The target was release factor glutamine methyltransferase.

Target sequence: MRPEPAPLEPAGPEAAGPESTWPDAATSIRAALAAAARRLAPHSDTPRLDAELLMAHALGVDRGQLLLADLGAPAPDGFDALVARREADEPVAYIVGRRAFWTIELEVGPGVLVPRPDSETLIDAAVDHFGARSPRTILDLGTGPGTLLLAALDHWWQAHGLGIDASEDALAYARRNAARLGLAPRAEFRLGNWADGVSGPFDLILCNPPYVETGADLPADVRGWEPPSALFAGADGLDDYRRLAPQILGLLAPDGVACIELGAGQADRVAALFGATGASTDTRADLGGHRRCLLVRA

Starting binder sequence: MSAFEKLLKRPEESELESAQAIADFLRKYKEEKGEVTEEGYEEILKEFKEYLRKVDIPLEEKFDLFRIFREYIWDVIKAER

Predicted starting complex, target first:
């Protein structure tokens, strides 16, 4: 009786012979993941996670479903080609065309910033701020493929929101994402530069601005693939914060909050920029303990 | 059946250490506080988030596990009705 998994193709017979055994069964998911993680180690800080996301894609499941998979089952055809693309430093999210964020999944591709898991800290901070209350009006500045706005609208079902981005390519993704998620009736997207020409008030303002210093070293899967305008913010990384800080207080509703993403080592300087406008500020840490979200209030 | 329910049923078949740590968290939670309820939903998410801050795994994995856990907990609440 042959072993069961139920392979996509039948396993070969058990090998016998001088140096080699019988032709091996198709490579198992377990073996393919281990090999891919080794191949991806030079290219990723999370090579096993990358391999698992690519495997889930090749299997047509999400990573949570991969946890249930029989790892002894044959690896699907096409997995190795996905690993080869990742070895060429293509981002996992671009290879699979999708990126999970908060409670939603976003279509992504060339021309948009890959949603960062750290950015969920902004949603966490907003949820903690509102407690049993809910924001009714939400602004997302630099909305990209709709990451923060659409996550917030999925969480607060009565809210309406406006997403602003300077990139029409990004807004095309954002509009498709809103439609696919059933959120389009509550989401407006507008081409613009930060809050120029935007009238308030908003209960919640979300913003993940570019904050990387011009000339900083970036991983190859970022530098060669993601749009520079979504990453770089001048010589000290603070250009967009300087643009944003004078705009925020005037847009907040009473008891409203702005949640602004922070880069590494930037919290004190960014808090000072917003504090100089008369704002009250505080910070929240991400899951790694780094100050990731600046909360801004009147 | 959710990913975590199957994992809890056959923990030795998952080779994902982070998934086993989540199962351990859930067993301890259930022993201490009983089944998760709709009222306890935000509390267990907060406790799991604090748990993840203490484990030694990459930050991106912590975020991905938190998302998977959140979905699982909501499925558990629906099944308990």
């Amino acid at each position: 009786m042959r072993p069961e998994p139920a392979p996509l193709e039948p396993a070969g017979p058990e090998a016998a012979g001088p140096e080699s055994t019988w032709p091996d069964a198709a490579t198992s998911i377990r073996a393919a993941l281990a090999a891919a993680a080794r191949r991806l180690a030079p290219h990723s800080d999370t090579p096993r996670l990358d391999a698992e996301l690519l495997m889930a894609h090749a299997l047509g499941v999400d990573r949570g479903q991969l946890l249930l998979a029989d790892l002894g089952a044959p690896a699907p055809d096409g997995f190795d080609a996905l690993v080869a693309r990742r070895e060429a430093d293509e981002p996992v999210a671009y290879i699979v065309g999708r990126r999970a964020f908060w409670t939603i999944e976003l279509e992504v591709g060339p021309g948009v910033l890959v949603p960062r898991p750290d950015s969920e800290t902004l949603i966490d901070a907003a949820v903690d701020h509102f407690g049993a209350r809910s924001p009714r009006t939400i602004l997302d500045l630099g909305t990209g493929p709709g990451t923060l706005l659409l996550a917030a609208l999925d969480h607060w079902w009565q809210a309406h929101g406006l997403g602003i981005d300077a990139s029409e390519d990004a807004l095309a993704y954002a509009r498709r994402n809103a439609a696919r998620l059933g959120l389009a009736p509550r989401a407006e997207f507008r081409l613009g530069n930060w809050a120029d020409g935007v009238s308030g008030p908003f209960d919640l303002i979300l913003c993940n601005p570019p904050y990387v210093e011009t000339g900083a070293d970036l991983p190859a899967d970022v530098r060669g693939w993601e749009p520079p305008s979504a990453l770089f913010a001048g010589a000290d990384g603070l250009d967009d914060y300087r643009r944003l800080a004078p705009q925020i207080l005037g847009l907040l509703a009473p008891d409203g909050v702005a949640c602004i993403e922070l880069g590494a080592g930037q919290a004190d300087r960014v808090a000072a920029l917003f504090g100089a406008t008369g704002a009250s500020t505080d910070t929240r840490a991400d899951l790694g303990g780094h100050r990731r979200c600046l909360l801004v209030r009147a | 059946m959710s990913a975590f329910e199957k994992l809890l049923k056959r923990p030795e078949e998952s080779e994902l250490e982070s998934a086993q740590a989540i199962a351990d968290f859930l067993r301890k939670y259930k022993e201490e506080k009983g089944e998760v309820t709709e009222e306890g939903y935000e509390e267990i998410l907060k406790e799991f988030k604090e748990y993840l801050r203490k484990v030694d795994i990459p930050l991106e994995e912590k975020f991905d596990l938190f998302r998977i856990f959140r979905e699982y907990i909501w499925d558990v609440i629906k099944a308990e009705r």

All structures and binding outcomes described here were computed rather than measured.

Following E60M, the target was predicted to be bound about as well as by the starting design. Glu60, in the binder's fourth helix, had formed a salt bridge with target Arg99 and rested against target Leu49 and Pro117. Methionine, which has no charge, kept only the proline contact, and other contacts came and went around the interface. The salt bridge therefore appeared dispensable. The starting design remained the current lead.

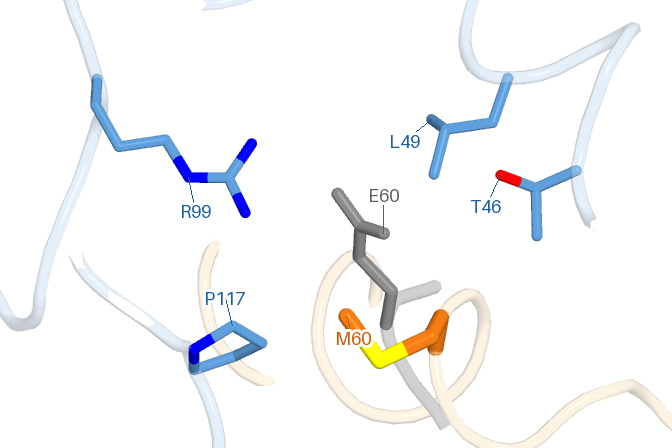
E60M is shown with the old side chain in gray, the new one in orange, and target Thr46, Leu49, Arg99 and Pro117 in blue. The close-ups each come from a single predicted structure, whose polar contacts are dashed; a bond that most other predictions lack is treated as absent in the text.

The binder with E15D roughly matched the current lead in predicted binding. Glu15, in a binder loop, had paired with target Arg30 and touched target Leu71. Aspartate, one methylene shorter, no longer reached the leucine but preserved the salt bridge, suggesting that either acid could serve here. The mutation was not kept.

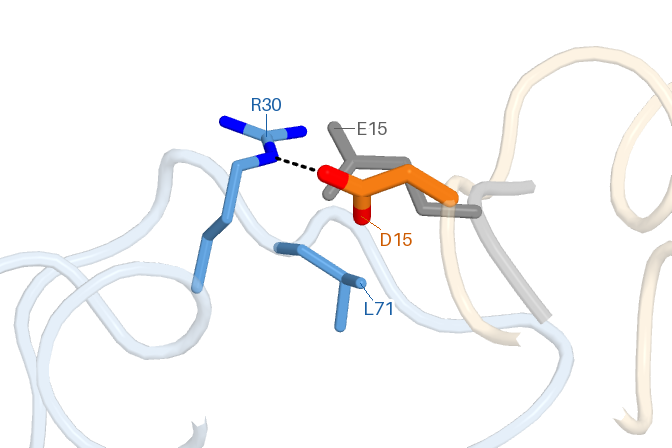
E15D is shown beside target Arg30 and Leu71.

For F63Y, the prediction was a large improvement. Phe63, in the binder's fourth helix, had lain against target Pro117, Asp118, Glu120, Asp286 and Leu287. Tyrosine retained all these contacts and added hydrogen bonds to target Thr121 and the backbone of Leu287. Nearby, binder Lys62 gained a hydrogen bond to that same backbone, and binder Leu59 met target Asp118.

Tyrosine differs from phenylalanine only by a hydroxyl group, so it probably satisfied polar partners at this site without giving up the fit of the ring. This variant became the current lead.

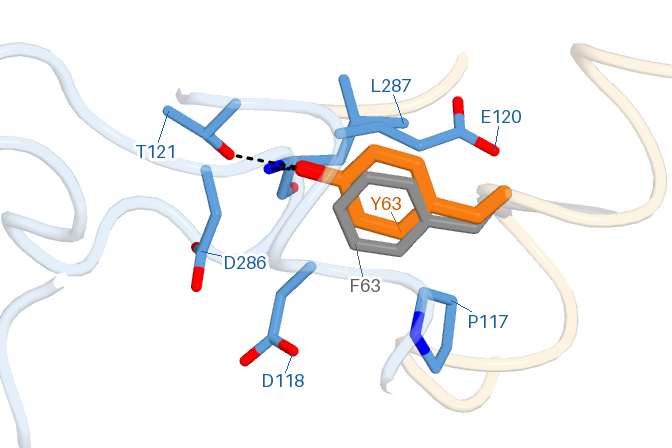
F63Y is shown among target Pro117, Asp118, Glu120, Thr121, Asp286 and Leu287.

The computed affinity of the variant carrying L16Q and Y63L came out behind that of the current lead. In the binder loop, Gln16 touched target Leu67 and Leu71 just as leucine had. At binder position 63, however, leucine lost both of tyrosine's hydrogen bonds and its contacts with target Glu120 and Asp286. Removal of the ring and hydroxyl was the likelier cause, although the two mutations were not tested separately. Neither was retained.

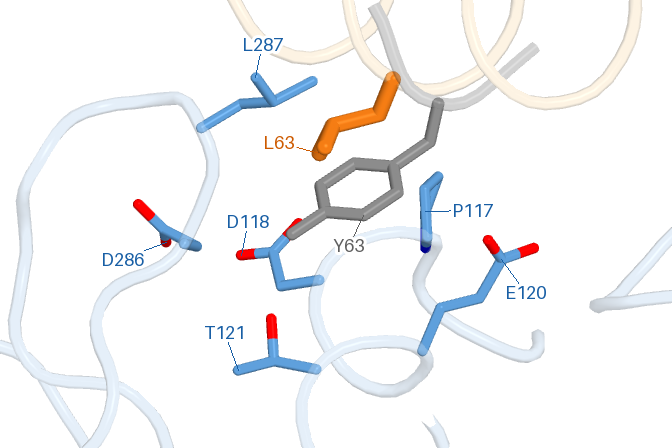
Y63L is shown with target Pro117, Asp118, Glu120, Thr121, Asp286 and Leu287.

S14N was modelled as a probable wash for binding. Ser14, in the binder loop, had made a hydrogen bond to the backbone of target Leu67, a residue that asparagine only grazed. Among several changes elsewhere, binder Arg67 gained a salt bridge with target Glu120. Either the serine's bond contributed little or other contacts made up for it. The current lead kept Ser14.

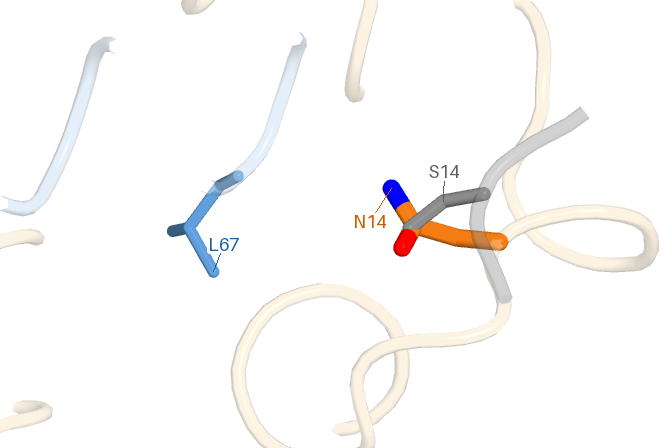
S14N is shown next to target Leu67.

With I68E, the target was expected to be held about as tightly as by the current lead. Ile68, in the binder's fourth helix, had contacted target Arg63, Gly64 and Leu67. Glutamate still lay against the arginine and leucine, and it formed a hydrogen bond to the glycine backbone. This partly polar patch seemed to accept either kind of side chain, and isoleucine stayed in place.

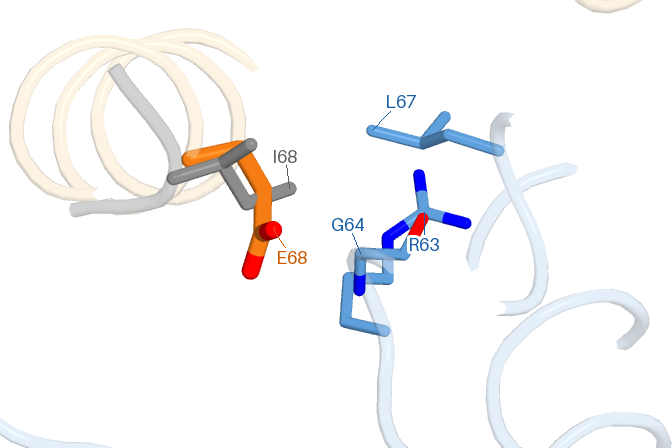
I68E is shown with target Arg63, Gly64 and Leu67.

The binder with D64Q was predicted to underperform the current lead. Asp64, also in the binder's fourth helix, had formed a salt bridge with target Arg63. Neutral glutamine made only marginal contact with that arginine and with target Leu53, while binder Tyr63 lost touch with target Asp286. A negative charge at this position was probably valuable, and the aspartate was retained.

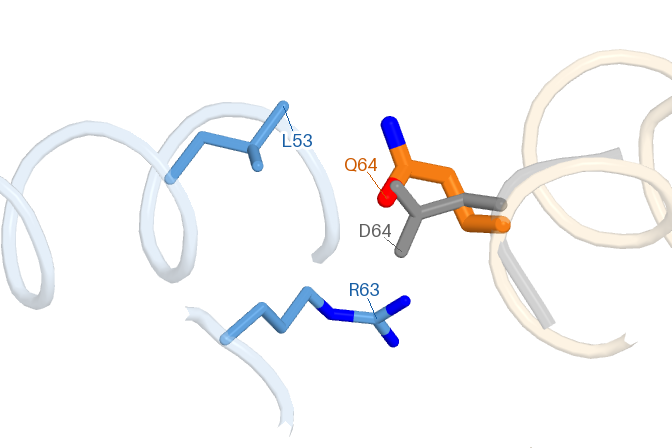
D64Q is shown near target Leu53 and Arg63.

The computed result for K62V was a setback. Lys62, in the binder's fourth helix, had lain along target Leu287 and hydrogen-bonded to its backbone. Valine scarcely reached that residue, and binder Arg53 lost its contacts with the same target loop. The short side chain probably could not replace the packing of lysine's long stem, and its branching next to the backbone is also less suited to a helix. The mutation was dropped.

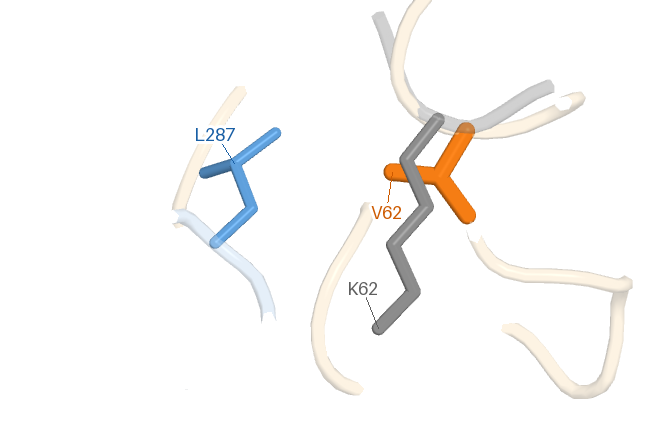
K62V is shown beside target Leu287.

Set against the current lead, the predicted affinity of the K54S variant came out about even. Neither lysine nor serine at this position in the binder's third helix made any lasting contact with the target, which was consistent with the lack of effect. The current lead was unchanged.

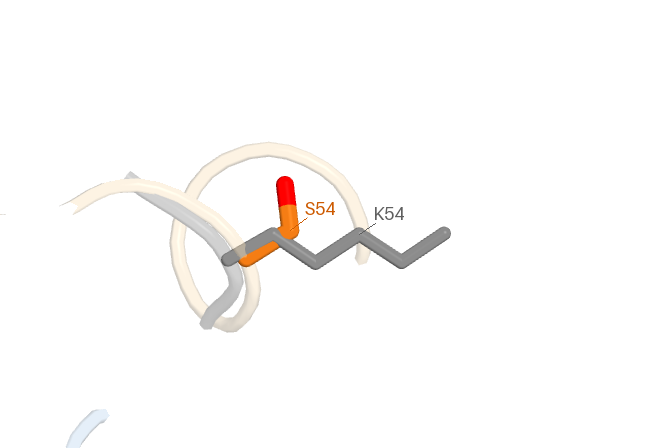
K54S is shown with no target residue close enough to be drawn.

E60H together with R70L was modelled as a severe impairment of binding. Both mutations lay in the binder's fourth helix. His60 kept the contact with target Pro117 but lost those with target Leu49 and Arg99. Binder Arg70 had hydrogen-bonded to the backbone of target Trp102, whereas leucine simply leaned on Trp102 and its neighbor Thr103. The binder also shifted on the target.

Because E60M had shed the same contacts at position 60 without a clear penalty, suspicion fell on the loss of Arg70. A poor fit of histidine, or an effect of the combination, could not be excluded. Neither mutation was carried forward.

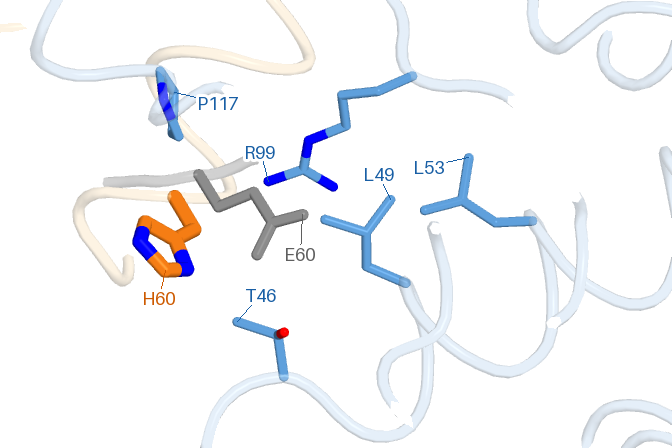
E60H is shown with target Thr46, Leu49, Leu53, Arg99 and Pro117.

Following L52D, the target was predicted to be bound far more weakly than by the current lead. Leu52, in the binder's third helix, had only brushed target Leu287, so its direct contacts did not explain the result. The variant could not be placed reliably on the target at all. One plausible reading was that the leucine helped hold the binder's own helices together, a role that a small, charged side chain would fill poorly. Leu52 was kept.

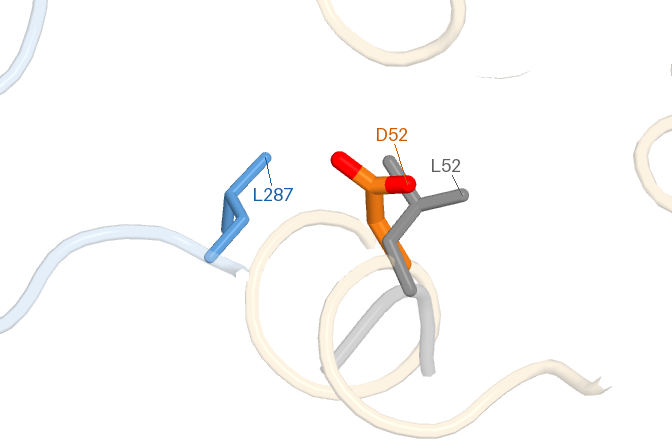
L52D is shown near target Leu287, with the variant laid onto the earlier design's pose.

The binder with R53G and L59T was predicted to outbind the current lead. Arg53, in the binder's third helix, had hydrogen-bonded to the backbone of target Asp286 and rested on target Leu287; glycine left only a faint contact with the leucine. In the binder's fourth helix, Leu59 had touched target Asp118, Asp286 and Leu287, whereas threonine sat against target Leu287 and Gly288.

These contacts offered no clear explanation for the gain. Smaller side chains may have let the target loop settle more comfortably, but neither mutation could be credited alone. Both joined F63Y in the current lead.

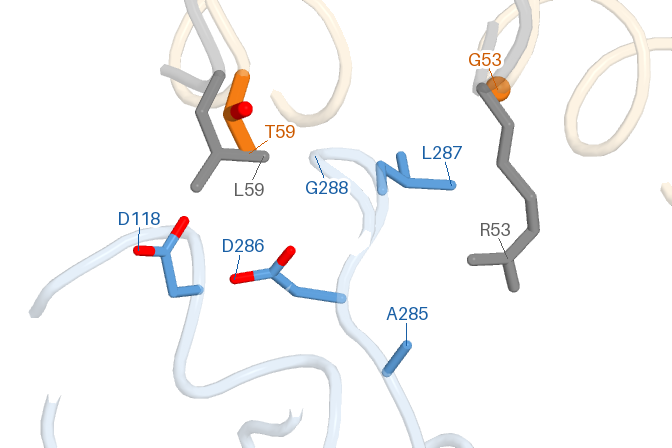
L59T and R53G are shown with target Asp118, Ala285, Asp286, Leu287 and Gly288.

For P11L, the computed outcome was a large improvement. Pro11, in the binder's first helix, had made no persistent contact with the target. Leucine reached target Leu68, and binder Leu16 gained a contact with target Leu66. Burying nonpolar surface against this run of target leucines probably helped. Replacing proline, which cannot donate a backbone hydrogen bond, may also have eased the local helix geometry. The mutation was added to the current lead.

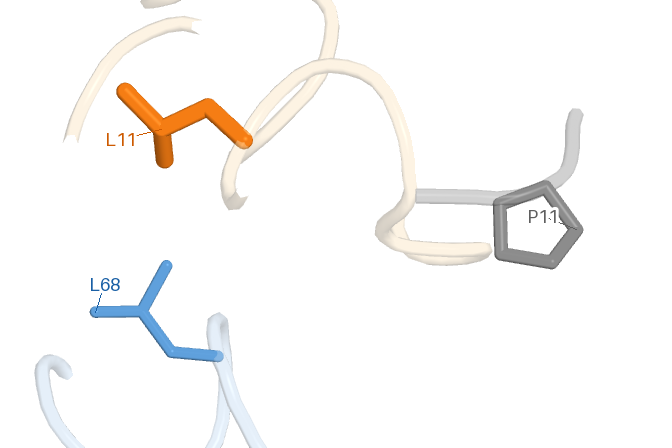
P11L is shown beside target Leu68, with the old binder laid onto the new pose.

The modelled affinity of the R67L variant fell behind that of the current lead. Arg67, in the binder's fourth helix, had rested against target Ala100. Leucine kept that contact and added one with target Trp102, but binder Glu60 parted from target Pro117, and binder Lys62 lost its hydrogen bond to target Leu287. The extra nonpolar contact may have come at the expense of the fit along the helix. Losing a positive charge near target Glu120 may also have mattered. Arginine was retained.

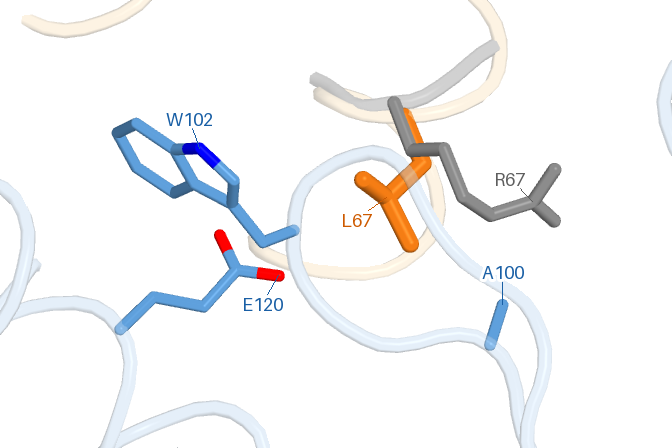
R67L is shown with target Ala100, Trp102 and Glu120.

E60Q was predicted to make little difference on the target. Glutamine, close to glutamate in shape, preserved the contacts with target Leu49 and Pro117 and gave up only the salt bridge to target Arg99. This was a cleaner test of the charge than E60M, and it likewise suggested that the ion pair added little. The current lead kept Glu60.

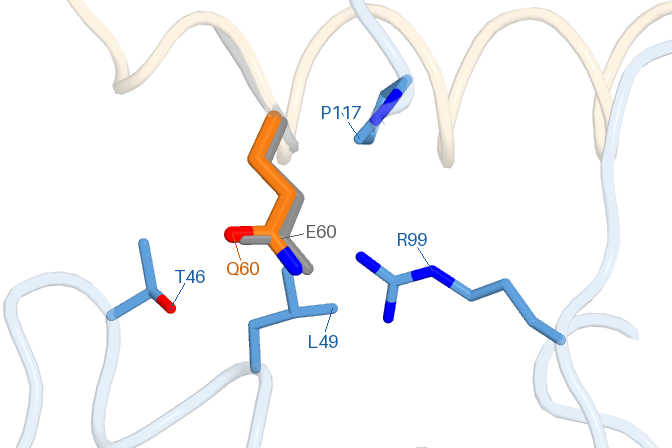
E60Q is shown with target Thr46, Leu49, Arg99 and Pro117.

After S14M, the target was expected to be bound less well than by the current lead. Methionine exchanged the serine's hydrogen bond to the backbone of target Leu67 for a contact with target Leu68, and binder Leu16 drew away from target Leu66. Since S14N had lost the same bond with no clear cost, albeit in an earlier lead, the likelier problem was a longer, nonpolar side chain disturbing the seating of the loop. The mutation was not adopted.

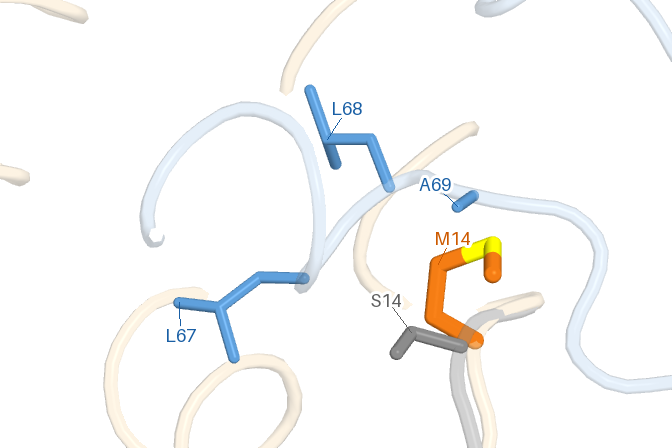
S14M is shown beside target Leu67, Leu68 and Ala69.

The binder with K62M was computed to be about level with the current lead. Methionine lost the hydrogen bond to the backbone of target Leu287 but still lay against that residue, which valine had hardly reached. Together, the two variants suggested that a long side chain mattered more at binder position 62 than the charge or the hydrogen bond. Lys62 stayed.

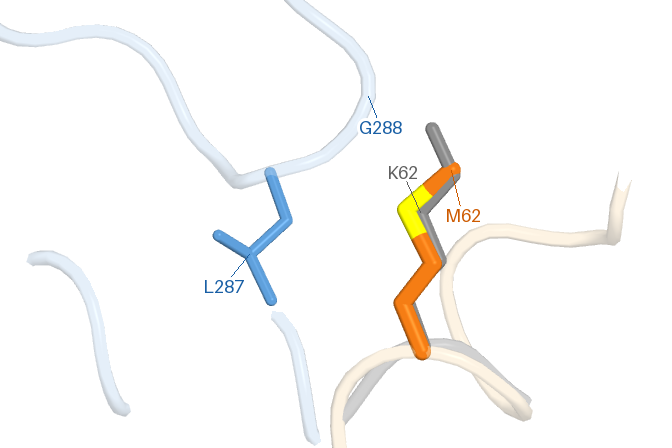
K62M is shown with target Leu287 and Gly288.

The best design overall carried P11L, R53G, L59T and F63Y. It was predicted to bind far better than the starting design, and its interface was modelled with confidence.

Final binder sequence: MSAFEKLLKRLEESELESAQAIADFLRKYKEEKGEVTEEGYEEILKEFKEYLGKVDIPTEEKYDLFRIFREYIWDVIKAER

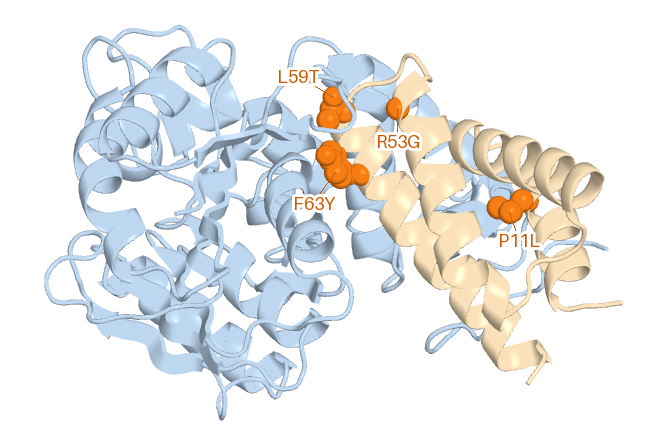
The whole final complex is shown with the target in pale blue, the binder in pale orange, and the side chains that differ from the start as orange spheres.

For this target, the predictions favored a binder anchored in two places. One was tyrosine at binder position 63, with its ring between target Pro117 and Leu287 and hydrogen bonds to target Thr121 and the Leu287 backbone. The other was leucine at binder position 11, which joined binder Leu16 against the nonpolar stretch from target Leu66 to Leu68.

Around the tyrosine, the predictions favored a long side chain at binder position 62 to reach target Leu287, aspartate at 64 to pair with target Arg63, and arginine over leucine at 67. Glycine at 53 and threonine at 59 were favored as a pair. Keeping binder Arg70 against the backbone of target Trp102 also seemed prudent, although it was never changed alone. The binder had more freedom elsewhere, accepting aspartate at 15, serine at 54, methionine or glutamine at 60, and glutamate at 68.

The changes to avoid, as far as the predictions showed, were an acid in place of binder Leu52, a short branched residue at 62, loss of the charge at 64, and methionine at 14, where a small polar residue fared better. The pairs L16Q with Y63L and, especially, E60H with R70L were also disfavored; each put a leucine where a longer side chain had hydrogen-bonded to the target.